# An antibody Fv against the strands and loops of a DUF306 protein

The surface covered by this Fv had two parts: a strand face mixing charged and hydrophobic side chains, and neighbouring loops offering nonpolar patches and backbone for hydrogen bonding. It belonged to a DUF306 domain-containing protein from Hymenobacter.

Target sequence: MALLGSCKKEESSSSIQRTRWMLVQVEDFPVTLSSYSPTFSSYIQFNTDSKTEGLAPCNSFGGTYVLGTGTQLRITQQASTRTTCAAQNIEDRYLNALPRTTRYEISGRELRLFDAATPTPILVFSAAD

Starting Fv: VH: EVQLVQSGPELKKPGASVKVSCKASGYTFTTYAMNWVRQAPGQGLEWMGWISTGKGKPTYADDFKGRFVFSLDTSVSTAYLQISSLKAEDTAVYYCERLTYRSNWGQGTLVTVSS VL: DIQVTQSPSSLSASVGDRVTITCITSTDIIYYLNWYQQKPGKVPKLLISGVNRLQPGVPSRFSGSGSGTDFTLTISSLQPEDVATYYCLQFSPDSWTFGQGTKVEIK

Folding the sequences together gives this model.
Amino acid sequence: MALLGSCKKEESSSSIQRTRWMLVQVEDFPVTLSSYSPTFSSYIQFNTDSKTEGLAPCNSFGGTYVLGTGTQLRITQQASTRTTCAAQNIEDRYLNALPRTTRYEISGRELRLFDAATPTPILVFSAAD
Amino acid sequence: EVQLVQSGPELKKPGASVKVSCKASGYTFTTYAMNWVRQAPGQGLEWMGWISTGKGKPTYADDFKGRFVFSLDTSVSTAYLQISSLKAEDTAVYYCERLTYRSNWGQGTLVTVSS
Amino acid sequence: DIQVTQSPSSLSASVGDRVTITCITSTDIIYYLNWYQQKPGKVPKLLISGVNRLQPGVPSRFSGSGSGTDFTLTISSLQPEDVATYYCLQFSPDSWTFGQGTKVEIK
Repeated sequence: MALLGSCKKEESSSSIQRTRWMLVQVEDFPVTLSSYSPTFSSYIQFNTDSKTEGLAPCNSFGGTYVLGTGTQLRITQQASTRTTCAAQNIEDRYLNALPRTTRYEISGRELRLFDAATPTPILVFSAAD
Repeated sequence: EVQLVQSGPELKKPGASVKVSCKASGYTFTTYAMNWVRQAPGQGLEWMGWISTGKGKPTYADDFKGRFVFSLDTSVSTAYLQISSLKAEDTAVYYCERLTYRSNWGQGTLVTVSS
Repeated sequence: DIQVTQSPSSLSASVGDRVTITCITSTDIIYYLNWYQQKPGKVPKLLISGVNRLQPGVPSRFSGSGSGTDFTLTISSLQPEDVATYYCLQFSPDSWTFGQGTKVEIK
């Protein structure tokens, strides 16, 4: 009898792209933020034109990224708007972690970004609904 | 699917030591920090501190700096709480909690300290 | 240290009543407040994170609100299964404080 359920696709670089990845953790600190407006939360999206776009707690941001072989990822040239707010500490950690990223993992609905130093992800995101 | 299974209840005399274990399964252990929370009988929840599972670095609440030590064995996905020089007021249920946006709790470990 | 004052310490209400529990923090915090439910004899369970974000599977009769130093958990229509002690938690990277708890009972 042949195995059933073998149609499950493996994760690929296209799975990281186009998805709105909602920020849920910066380093070891969970960041389940309500928005400064009831209509938005922090996220990053990797567009197919090699551009990033996103929201941090205080600011919007964007820049470029490069996918390497396998799960290699570089996030480069990020620029943001310049509003300060009470969540500045979390925003600073989030935006400073992006250029440290060297690789990613996708597990179910989670995107995890890593630097070279530790097995703990420096950023964790959940796919938007 | 995520489970935190803690070691069984402990009955100790004052001055002894105890080590509570919290074994994690159903996720990558080093992705999320581990929180420790105490609840004395009939009392509320009290945060004790947390430990980074990737870095192994603990952070203790002020009242828990000293006799309370968090540690890990990442090879078996287990966090530990050790309490030395036990006092009667250490009698409580001790919980581990996976520190995430979803939060998961162990079943608790009752430590009873009595003469 | 950040102090958290939760009120009331207990309340008794009828099925269908609107229940309101408040937490007041000693400093202005932003979006770092969770609500937990602990049913009798059970482990605590996260209900609401980040002031107002319901966890999956939490009934819509639960809601959270507030800003600055004043935060509220509301149960719009109390049900028998909501008998529990409720805790708020203020947290930041350096400071974590539970409220004292609110015991909710059915009349």

All structures were computer models, and the effects on binding were predicted from them rather than measured. Binder residues are marked HC (heavy chain) or LC (light chain), and unmarked residues belong to the target. Numbering is sequential along each chain.

## The light chain beside target Thr32

The first variant changed LC Tyr32 to Glu in CDR-L1, and its predicted binding was stronger than that of the starting design. The tyrosine had rested against target Phe29, Leu33 and Ile90. The glutamate kept the Leu33 contact and formed hydrogen bonds to the Thr32 side chain and the backbone of Thr32 and Leu33. A carboxylate is a good acceptor for hydroxyl and backbone NH groups, which may have outweighed the lost aromatic packing. Heavy-chain contacts also rearranged, with gains at Val124 and Asp28 and losses at Gln25, Thr120 and Pro121. The mutation was carried forward.

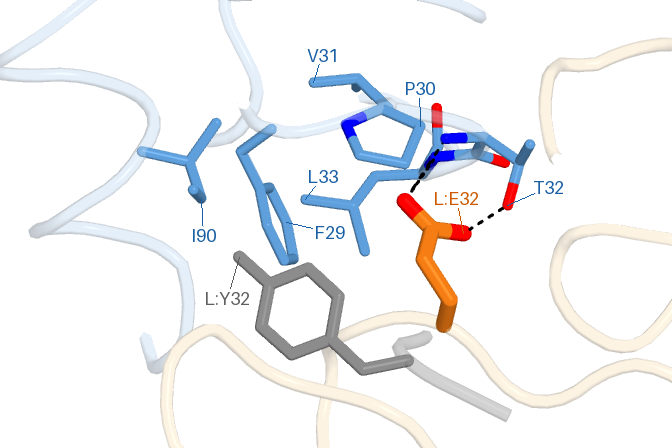
LC Tyr32 to Glu, with the old side chain gray, the new one orange, and target residues including Phe29, Thr32, Leu33 and Ile90 blue. Each close-up shows one of several predicted models, with close polar atoms joined by dashes; only those that persist from model to model count as bonds in the text.

## CDR-H1 and the two CDR3 loops

Changing HC Thr31 to Asp in CDR-H1 gave a binder predicted to be far looser than the running best. The threonine had lain against target Arg112 and Val124, with its backbone hydrogen-bonded to Gln25. The aspartate variant could not be placed reliably, so there were no new contacts to interpret. Nearby Glu110 may have made another negative charge unwelcome despite Arg112, but that was only a guess.

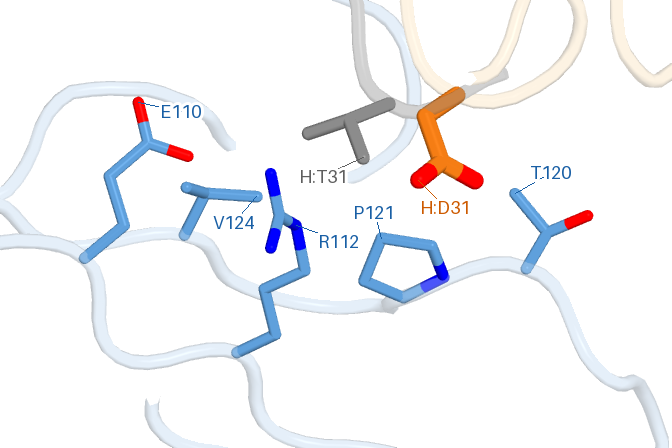
HC Thr31 to Asp, with target Glu110, Arg112, Pro121 and Val124.

With HC Thr100 to Ile in CDR-H3, the modelled hold on the target was neither firmer nor looser than that of the running best. Threonine had only grazed Pro30 and Thr32, isoleucine grazed Pro30 alone, and LC Ser49 lost its contact with target Thr32. The added hydrophobic surface apparently found little to cover, and threonine stayed.

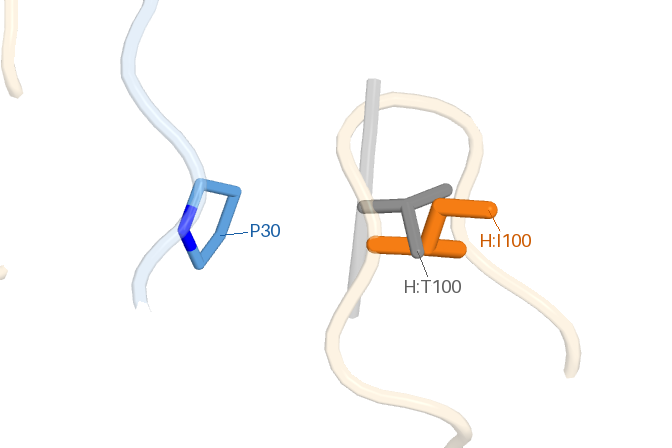
HC Thr100 to Ile near target Pro30, with the old binder laid onto the new pose.

For LC Phe91 to Lys in CDR-L3, predicted binding was on par with that of the running best. The binder's ring had packed against target Phe29, whereas the lysine merely brushed Thr32. The contacts did not explain why losing an aromatic pairing cost so little. The mutation was not kept.

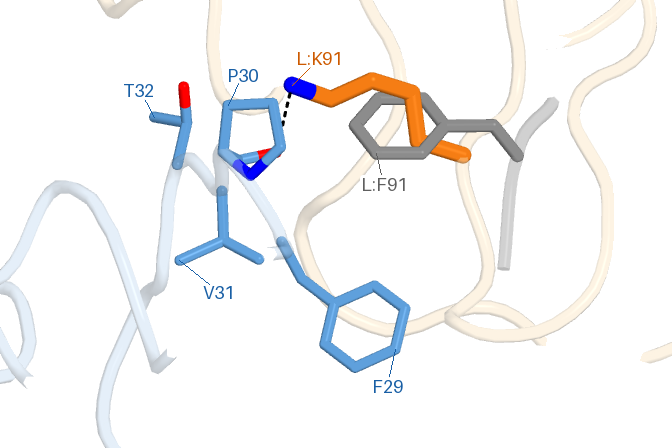
LC Phe91 to Lys, with target Phe29, Pro30, Val31 and Thr32.

HC Thr31 to Trp gave a binder predicted to be tighter than the running best. Where threonine had touched Arg112 and Val124, the indole spread across Glu105, Arg112, Phe114 and Pro121. A hydrogen bond to the Pro119 backbone appeared, and the one to Gln25 went. Next door, HC Thr30 gained a backbone hydrogen bond to Thr120, while HC Tyr32 exchanged packing at Glu110 and Val124 for contact with Gln25 and a hydrogen bond to Arg112.

Tryptophan probably suited this patch because a broad, flat ring can lie against arginine, proline and aromatic side chains while its NH donates to a carbonyl. It joined LC Glu32 in the running best.

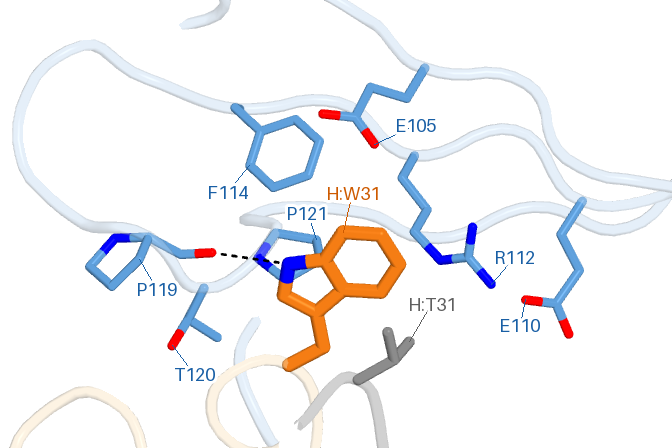
HC Thr31 to Trp, with target Glu105, Arg112, Phe114, Pro119 and Pro121.

The next variant took HC Trp31 to Gln, and against the running best its computed hold was far looser. Glutamine hydrogen-bonded to Arg112, restored the backbone bond to Gln25, and still touched Arg112 and Pro121. It no longer reached Glu105, Phe114 or the Pro119 backbone. Polar contacts from a flexible side chain seemed a poor substitute for the indole's coverage, and tryptophan remained.

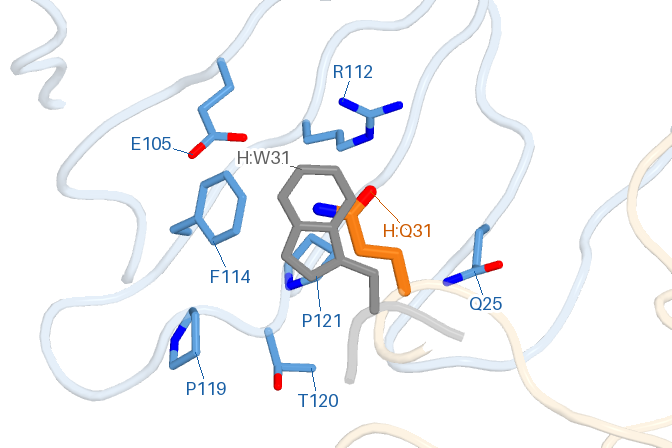
HC Trp31 to Gln, with target Gln25, Glu105, Arg112, Phe114 and Pro121.

For HC Tyr101 to Val in CDR-H3, predicted binding was weaker than that of the running best. Tyrosine had contacted both Val24 and Glu110 and hydrogen-bonded to the latter. Valine, shorter and lacking a hydroxyl, kept only Val24. Losing the link to Glu110 was the likely cost, and a new contact between LC Trp96 and target Pro30 did not make up for it.

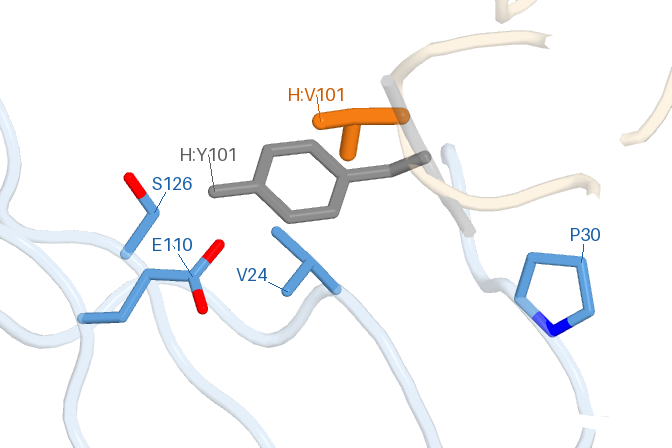
HC Tyr101 to Val, with target Val24, Pro30, Glu110 and Ser126.

LC Phe91 to Leu produced a binder expected to be looser than the running best. Phenylalanine had by then been sitting against target Phe29 and Pro30. Leucine only skimmed Phe29 and Thr32, although LC Trp96 picked up Pro30. Lost packing could not be the whole explanation, since lysine had also given up Phe29 without a clear penalty. Lysine was tested before HC Trp31 arrived, so either the background or the side chain could have made the difference.

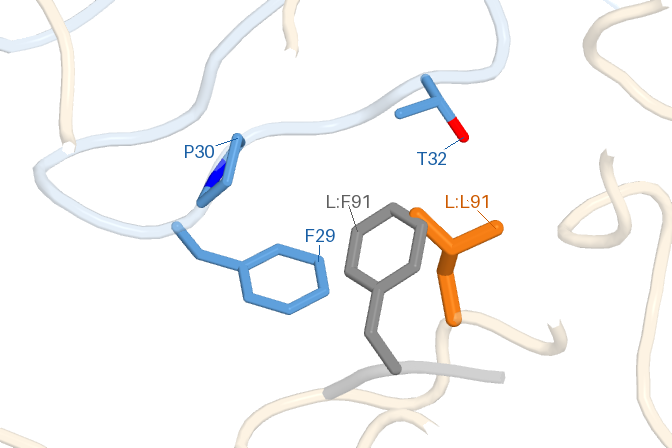
LC Phe91 to Leu, with target Phe29, Pro30 and Thr32.

## The CDR1 loops of both chains

With LC Asn34 to Leu, at the end of CDR-L1, the modelled hold was far looser than that of the running best. Both side chains made only glancing contact with target Thr32. Elsewhere, the hydrogen bonds from HC Thr30 to Thr120 and from HC Tyr101 to Glu110 disappeared, despite other gains at Thr120, Leu33 and Val31. This position usually lies near the junction of the two variable domains, so the asparagine may have supported the arrangement of the binding loops. It was retained.

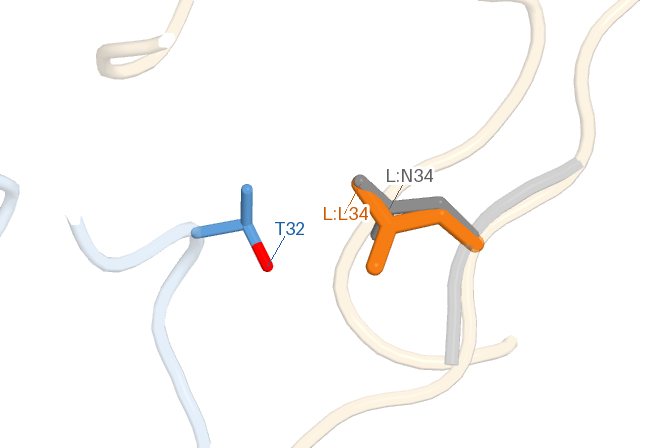
LC Asn34 to Leu near target Thr32, with the old binder laid onto the new pose.

For HC Thr30 to Gln in CDR-H1, predicted binding was stronger than that of the running best. The backbone hydrogen bond to Thr120, which needs no particular side chain, survived, and glutamine added packing against Pro119. Its greater length plausibly let it reach the proline ring without disturbing neighbouring contacts. The mutation was carried forward with HC Trp31 and LC Glu32.

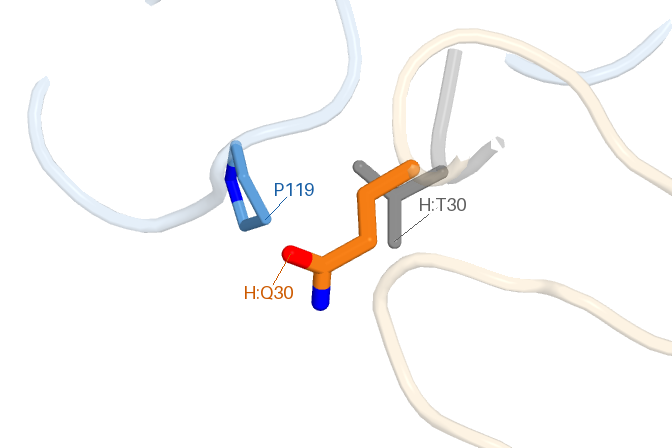
HC Thr30 to Gln, with target Pro119.

LC Ile29 to Glu in CDR-L1 gave a binder predicted to be looser than the running best. Isoleucine had made no consistent target contact. Glutamate just reached Ala86, while HC Tyr101 lost a contact with Ser126. A hydrophobic residue here commonly points inward and anchors CDR-L1, so a charge may have unsettled the loop for almost no return.

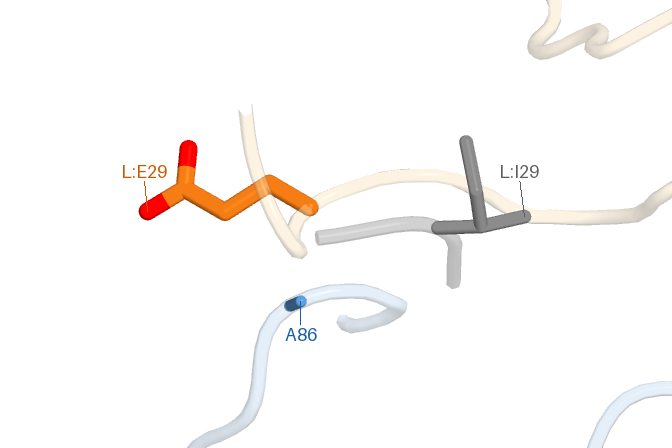
LC Ile29 to Glu near target Ala86, with the old binder laid onto the new pose.

## CDR-L2 near target Ser34

Judged against the running best, the LC Gly50 to Arg variant had a far looser predicted hold. Glycine had lightly touched Thr32 and Ser34, and arginine managed only a slight touch on Ser34. The binder shifted on the target, separating HC Gln30 from Pro119, while HC Trp31 gained a backbone hydrogen bond to Gln25 and LC Pro93 met Ile90. There was probably too little room for a long, charged side chain in the original pose.

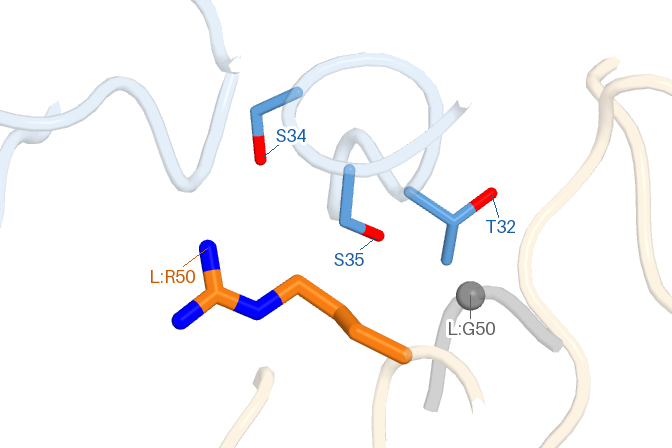
LC Gly50 to Arg, with target Thr32, Ser34 and Ser35.

For LC Val51 to Ala, computed binding was about level with that of the running best. Neither residue held a lasting contact with the target. LC Gly50 gained a backbone hydrogen bond to Thr32 and HC Tyr101 lost Ser126, changes that may have offset each other. Valine stayed.

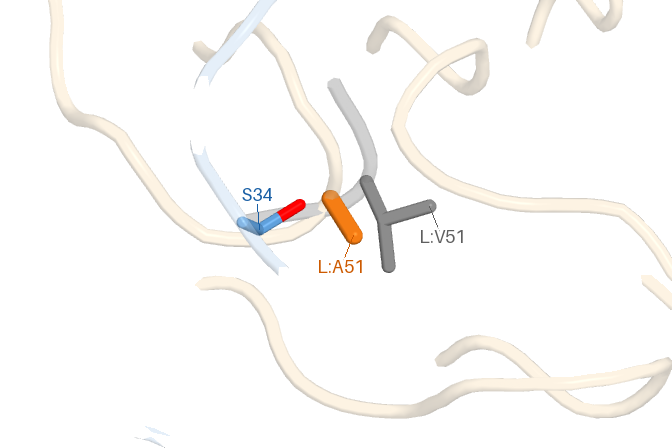
LC Val51 to Ala, with target Ser34.

## The heavy chain along target Gln25 to Pro30

HC Leu99 to Phe in CDR-H3 yielded a binder expected to be looser than the running best. Both residues lay against Pro30, so the larger ring found no new partner. HC Gln30 lost Pro119 and HC Trp31 lost Glu105, although the tryptophan gained hydrogen bonds to Gln25 and Pro119, and LC Pro93 reached Ile90. The extra bulk may have nudged CDR-H1 out of its better packing.

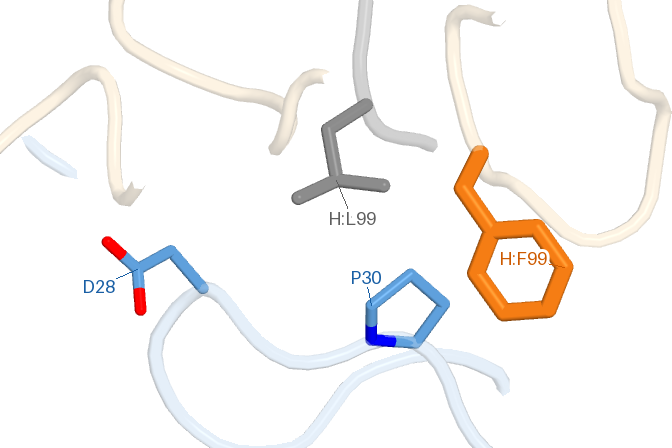
HC Leu99 to Phe, with target Asp28 and Pro30.

With HC Trp50 to Tyr in CDR-H2, the modelled hold was about as firm as that of the running best. Tyrosine covered Asp28 and Phe29 just as tryptophan had, suggesting that either aromatic supplied enough surface. The mutation was not adopted.

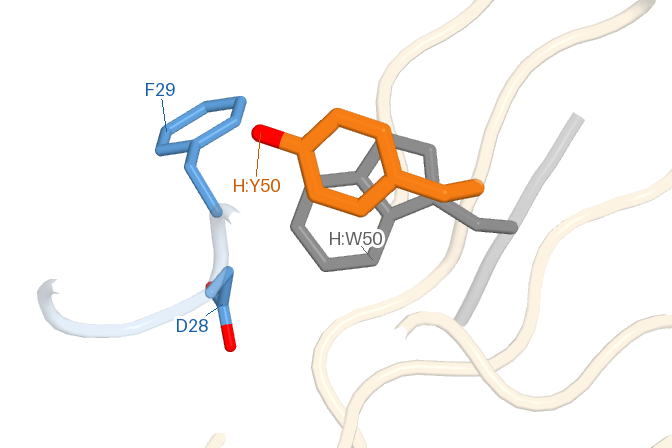
HC Trp50 to Tyr, with target Asp28 and Phe29.

For HC Tyr32 to Met in CDR-H1, predicted binding was far weaker than that of the running best. Tyrosine had leaned on Gln25 and hydrogen-bonded to Arg112, whereas methionine scarcely met Gln25 and Glu110. The pose moved and HC Gln30 lost Pro119, with the same gains at Gln25 and Ile90 seen with LC Arg50. A rigid ring with a terminal hydroxyl probably positioned this loop in a way that flexible methionine could not.

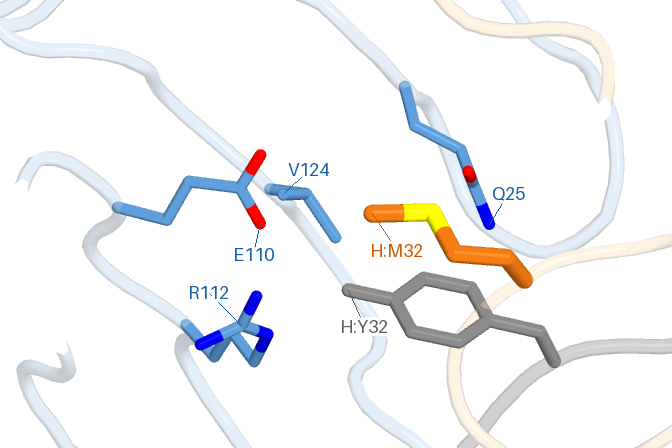
HC Tyr32 to Met, with target Gln25, Glu110, Arg112 and Val124.

## The whole interface

The best design combined LC Tyr32 to Glu, HC Thr31 to Trp and HC Thr30 to Gln. Its predicted binding was far stronger than that of the starting Fv, with moderate confidence in the modelled interface.

Final Fv: VH: EVQLVQSGPELKKPGASVKVSCKASGYTFQWYAMNWVRQAPGQGLEWMGWISTGKGKPTYADDFKGRFVFSLDTSVSTAYLQISSLKAEDTAVYYCERLTYRSNWGQGTLVTVSS VL: DIQVTQSPSSLSASVGDRVTITCITSTDIIYELNWYQQKPGKVPKLLISGVNRLQPGVPSRFSGSGSGTDFTLTISSLQPEDVATYYCLQFSPDSWTFGQGTKVEIK

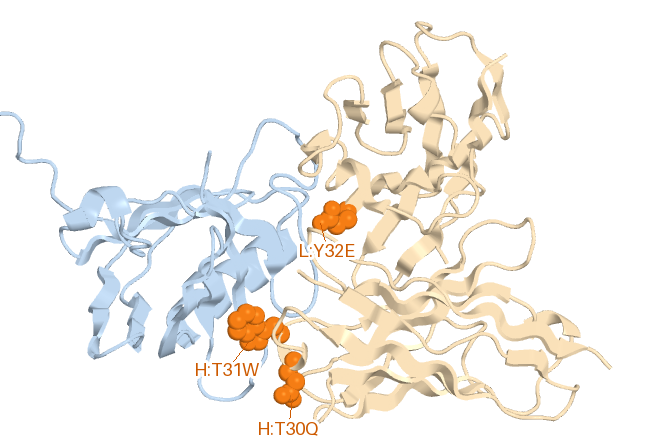
The final complex, with the target pale blue, the binder pale orange, and side chains that differ from the start as orange spheres.

On the strand face and the loop around target Pro119, the predictions favored broad packing backed by hydrogen bonds. That meant glutamine at HC position 30 reaching Pro119, tryptophan at HC position 31 covering Glu105, Arg112, Phe114 and Pro121, and tyrosines at HC positions 32 and 101 bonding to Arg112 and Glu110 respectively.

Along the target loop from Asp28 to Ser34, they favored tryptophan or tyrosine at HC position 50 and leucine over phenylalanine at HC position 99. At LC position 91 phenylalanine beat leucine, though lysine was tolerated in an earlier background. Glutamate was preferred to tyrosine at LC position 32, although its initial hydrogen bonds were not among the final model's steady contacts.

The predictions argued against aspartate or glutamine at HC position 31, methionine at HC position 32 and valine at HC position 101. They also favored keeping LC Ile29, LC Asn34 and LC Gly50, where adding charge, hydrophobicity and bulk, respectively, weakened predicted binding even though those residues hardly met the target.